Researcher: The target is UPF0352 protein CWE09_03945: MPIVSKYSQQQQDQLLEEVLAPLENNQVPVDLCMMTLGNAVSNVINRGISADKREAVAEQFSRILLQSVQSSKK

The starting design is an 81-residue minibinder: SLMTDRDIVRFILDRYFKMLQAQNREAKRLKEAGREEEAAAARRVIEENMRSMEDFVRNTPMPEGLGEIAQAMLAEVRAAQ

Computed backbone of the complex, before any changes:
């Protein structure tokens, strides 16, 4: 049995779709997409995490982001 | 409202798990396509990232029950390889 996520896949997919739709519908270039989404993450961290924990959370978020975009190398 | 320590730890574990599952799917896709060298490299990336998750668990006080969840996540990733 797979581990059940805290949030349903349907909820996560719907939120992701709603976040990305304005960017895709307006044909926003990739660099502006990344700028916007990065600023959104910073905003959420600053609003949702106490000041003394923000650096540690941001570091871990960034580490996992890097790990998630790595591909196999030849 | 602010995330608790438990919420933060659970979020990090869920992120690791989702990443590792996606990487497993990619490694299997490469193997099934006959791209053995790339599949082997992808498996090494999975191993490095599992070790990163293990290090996080070792170095972070685990709220009640989350240590068991983390071990179950790692076991599921290993079983799916």

Where do they meet?

Modeller: Binder helix 1 lies against target helix residues V57, Q60, F61 and I64. Helix 2 reaches target Q67, while helices 1 and 3 meet the target's N-terminal loop. All structures and outcomes here come from a structural model and are plausible predictions, untested by experiment.

Researcher: The first round changes the binder's D to Q at position 14, Y to L at 16 and A to V at 72. What happens?

Modeller: The modelled interface deteriorates. In helix 1, Q14 gains a hydrogen bond to the target's I3 backbone, but L16 cannot keep tyrosine's bond to target Q60. In helix 3, position 72 loses target I3. The binder also shifts, and no single substitution can be blamed.

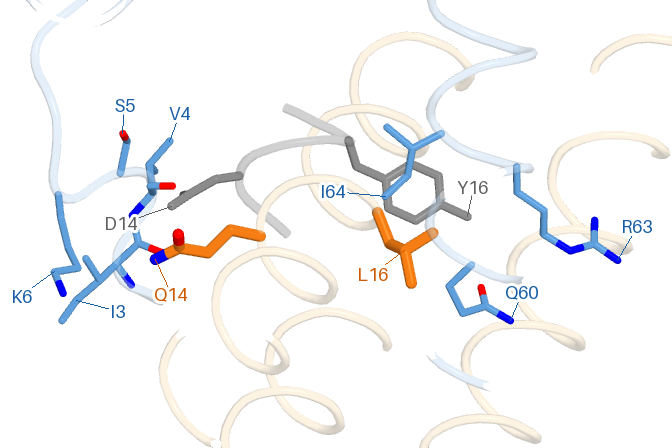
Y to L at position 16 and D to Q at 14, old side chains gray and new orange, with target residues including I3 and Q60 in blue. Each close-up shows one of several predicted models, with close polar atoms joined by dashes; a bond that most other predictions lack is treated as absent in the text.

Researcher: And Y to S at position 16 alone?

Modeller: A large predicted loss, with no reliable placement of the binder. Tyrosine hydrogen-bonds to target Q60 and rests against target I64; serine is probably too short for either role.

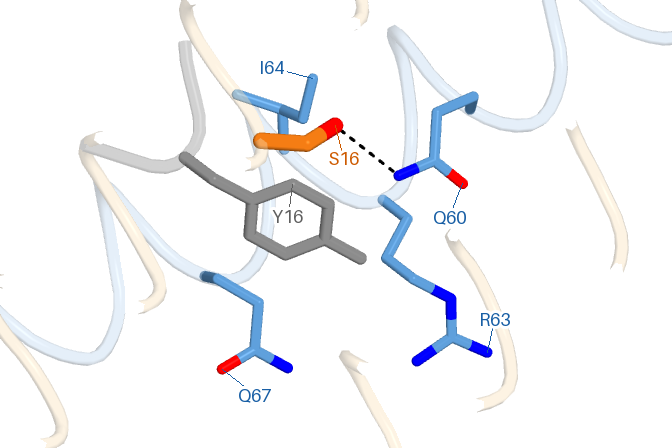
Y to S at position 16, with target Q60 and I64.

Researcher: I to L at position 12, in helix 1?

Modeller: This is expected to hurt badly. Isoleucine sits against target Q60, whereas the leucine variant has no dependable docking arrangement. Both are hydrophobic, so shape may matter, but the contacts don't explain such a drop.

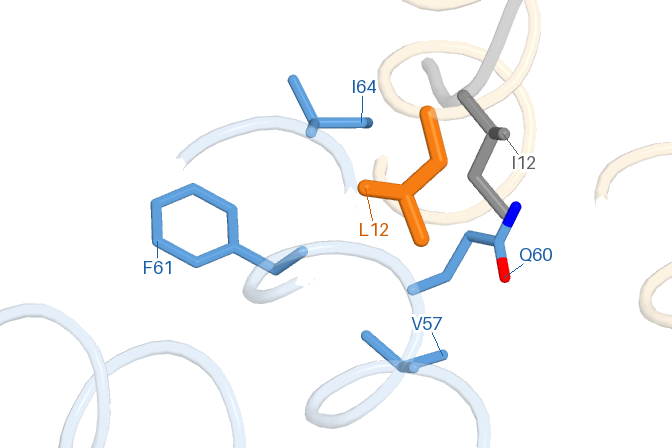
I to L at position 12, with target V57, Q60, F61 and I64.

Researcher: I to V at position 69, in helix 3?

Modeller: The prediction is essentially unchanged. Valine meets target P2 where isoleucine has no lasting contact, yet the starting design remains the running best.

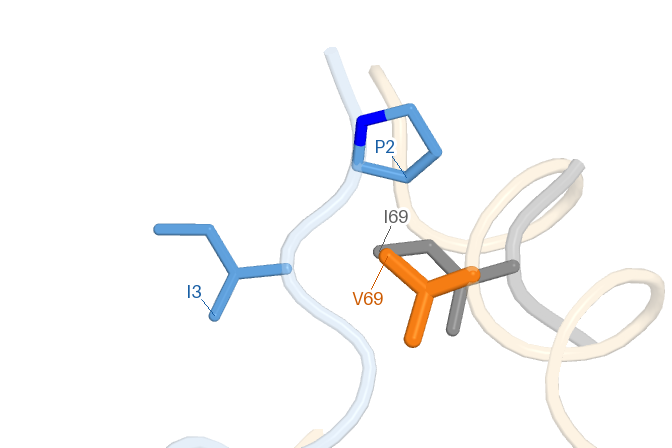
I to V at position 69, with target P2 and I3.

Researcher: M to Q at position 19, in helix 1?

Modeller: That is predicted to weaken binding greatly. Methionine lies across target I64, Q67 and S68; with glutamine, the binder's placement becomes uncertain. A polar amide may be costly to bury there.

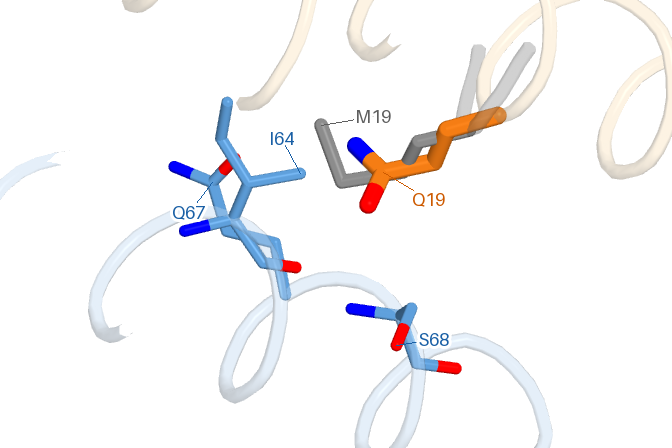
M to Q at position 19, with target I64, Q67 and S68.

Researcher: What about R to L at position 15, K to N at 18 and E to F at 76?

Modeller: The modelled interface improves, and all three enter the running best. L15 keeps arginine's contact with target I64 and adds target F61, plausibly suiting that hydrophobic patch better than a charge. N18 preserves the hydrogen bond to target Q12. In helix 3, F76 meets target M1, replacing glutamate's contacts with target P2 and I3. The credit belongs to the combination.

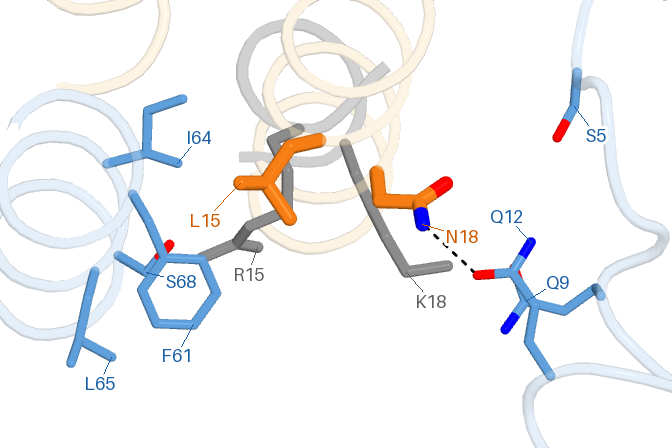
R to L at position 15 and K to N at 18, with target Q12, F61 and I64.

Researcher: N to S at position 49, in helix 2?

Modeller: It ties with the running best in silico and is not kept. The shorter serine only grazes target Q67, suggesting asparagine's closer packing there contributes little.

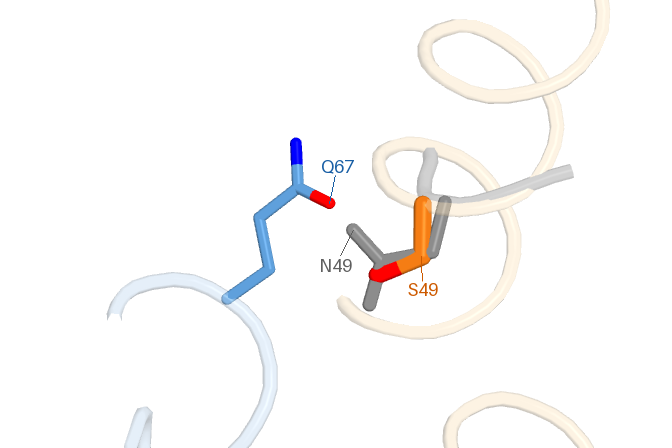
N to S at position 49, with target Q67.

Researcher: D to T at position 14?

Modeller: No appreciable predicted change, so aspartate stays. Both residues merely brush the target's N-terminal loop, and contacts gained elsewhere, including binder F11 against target F61, bring no net benefit.

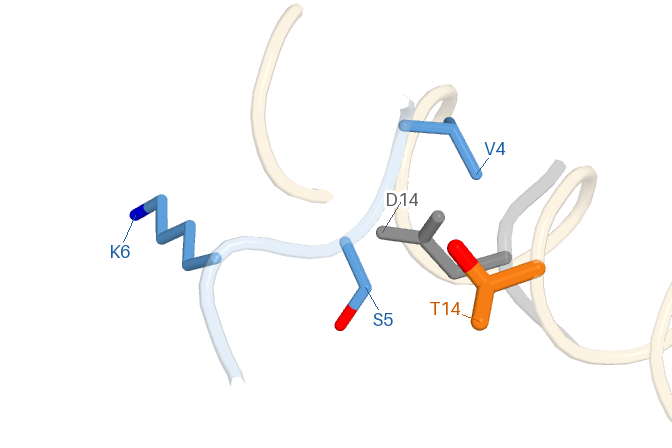
D to T at position 14, with target V4, S5 and K6.

Researcher: A to F at position 72?

Modeller: It is expected neither to help nor to hurt. The ring rests on target V4, which alanine hardly reaches, but the extra packing brings no advantage and alanine remains.

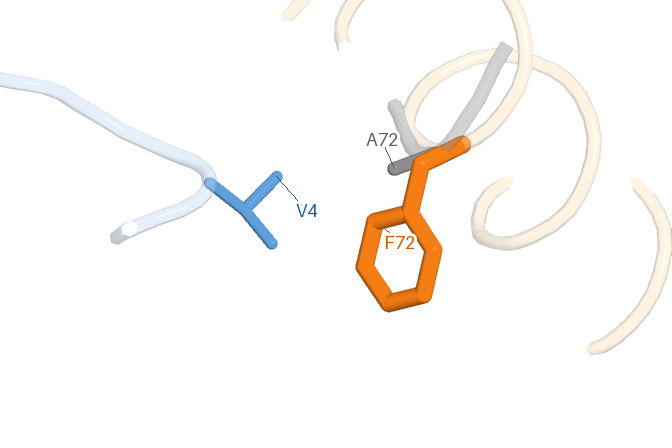
A to F at position 72, with target V4.

Researcher: V to L at position 45, in helix 2?

Modeller: The modelled interface holds level, and valine stays. Either side chain only skims target Q70, suggesting a peripheral position.

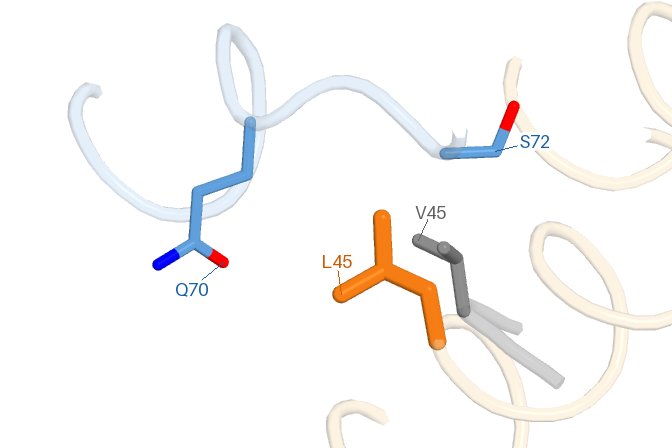
V to L at position 45, with target Q70 and S72.

Researcher: How does a round of D to E at position 7, N to P at 18 and V to I at 77 fare?

Modeller: It severely underperforms in silico. E7 gains only a glancing contact with target K6, position 77 stays off the interface, and P18 loses the hydrogen bond to target Q12. The binder shifts, its I8 leaving target V57. Proline may distort helix 1, though its effect is not isolated.

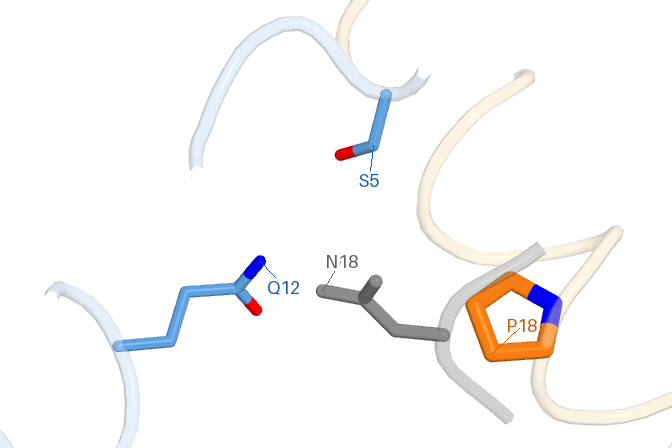
N to P at position 18, with target S5 and Q12.

Researcher: R to W at position 10, in helix 1?

Modeller: A predicted gain, giving a new running best. Like arginine, tryptophan hydrogen-bonds to the target's V4 backbone and contacts target K6, and it also covers target S5. Nearby, binder D7 gains a salt bridge to target K6, and binder D14 a hydrogen bond to target S5. The ring may seat this loop better while removing a positive charge beside the lysine.

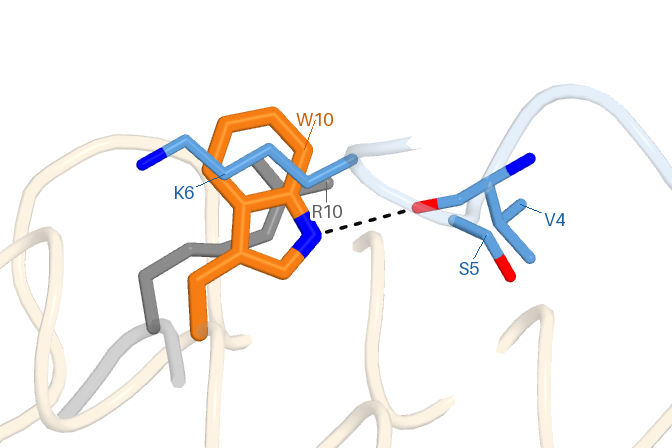
R to W at position 10, with target V4, S5 and K6.

Researcher: What does M to Q at position 19 do in this design?

Modeller: The modelled interface deteriorates sharply. Glutamine still touches target I64 and S68 but loses methionine's contact with target Q67. Large losses in both backgrounds suggest this spot prefers a nonpolar side chain.

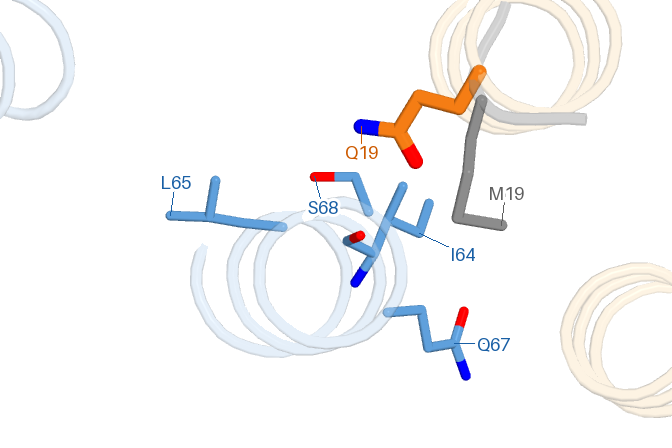
M to Q at position 19, with target I64, L65, Q67 and S68.

Researcher: D to P at position 14, L to F at 15 and N to F at 49?

Modeller: Together they are predicted to weaken binding drastically, leaving no trustworthy pose. In the running best, D14 hydrogen-bonds to target S5 and the K6 backbone, L15 meets target F61 and I64, and N49 meets target Q67. Proline could disrupt those bonds and the helix, or the rings could crowd the interface; the causes cannot be separated.

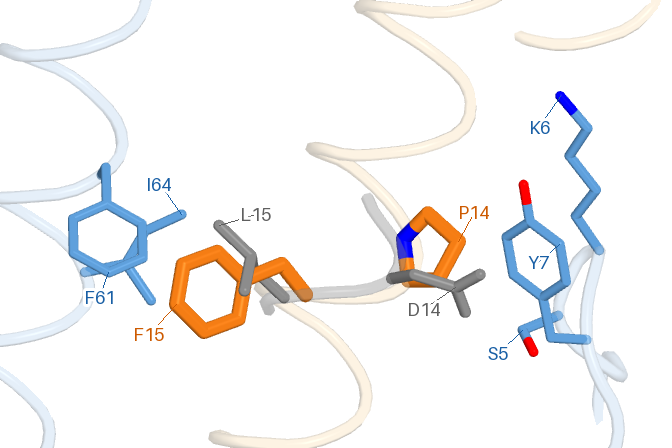
D to P at position 14 and L to F at 15, with target S5, K6, F61 and I64.

Researcher: I to F at position 12?

Modeller: This outperforms the running best in silico and replaces it. Isoleucine contacts only target Q60, while phenylalanine spans target V57, Q60, F61 and I64, although binder M19 loses target I64. The ring probably fills hydrophobic space that neither isoleucine nor leucine can.

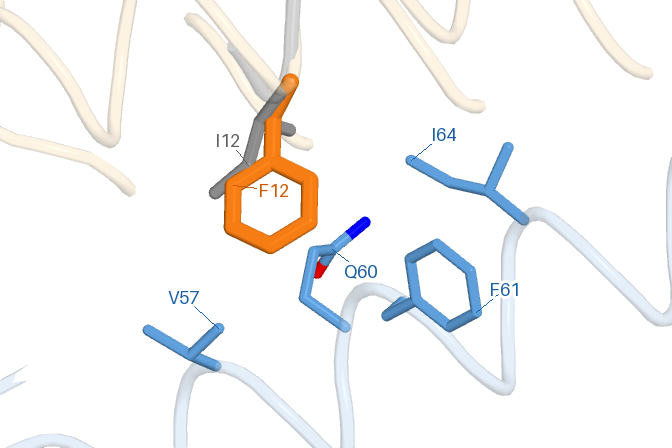
I to F at position 12, with target V57, Q60, F61 and I64.

Researcher: W to Y at position 10?

Modeller: A predicted draw, so tryptophan stays. Tyrosine keeps the hydrogen bond to the target's V4 backbone and the packing against target K6, suggesting that either aromatic donor serves.

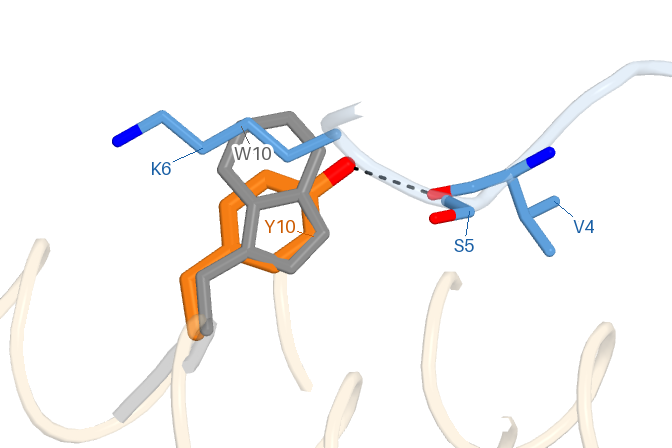
W to Y at position 10, with target V4, S5 and K6.

Researcher: Which design is best overall?

Modeller: The one carrying W10, F12, L15, N18 and F76, which far outperforms the start in silico and has a confidently predicted interface: SLMTDRDIVWFFLDLYFNMLQAQNREAKRLKEAGREEEAAAARRVIEENMRSMEDFVRNTPMPEGLGEIAQAMLAFVRAAQ

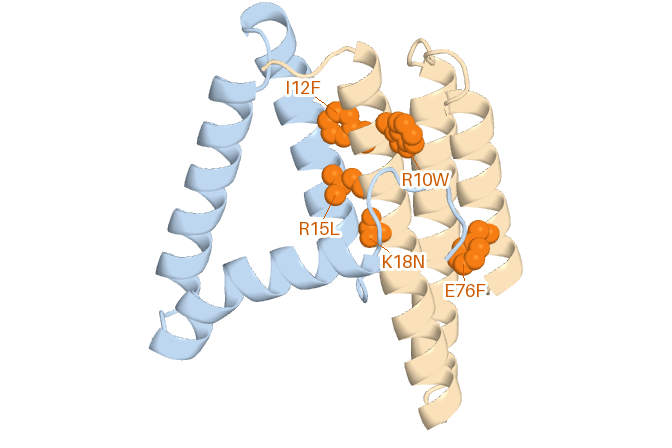
The final complex, target pale blue and binder pale orange, with side chains that differ from the start as orange spheres.

Researcher: What does this target want from a binder?

Modeller: The predictions favor an interface carried by helix 1. Facing the target helix, they favor phenylalanine at position 12, tyrosine at 16 to bond with target Q60, and methionine at 19. Leucine at 15 fits that hydrophobic face, though it is supported only jointly with N18 and F76. Facing the target's N-terminal loop, they favor an aromatic hydrogen-bond donor at 10 and accept a small polar residue at 14.

They disfavor leucine at 12, serine at 16, glutamine at 19 and probably proline within helix 1. Extra contacts from positions 69 and 72 bring no predicted gain.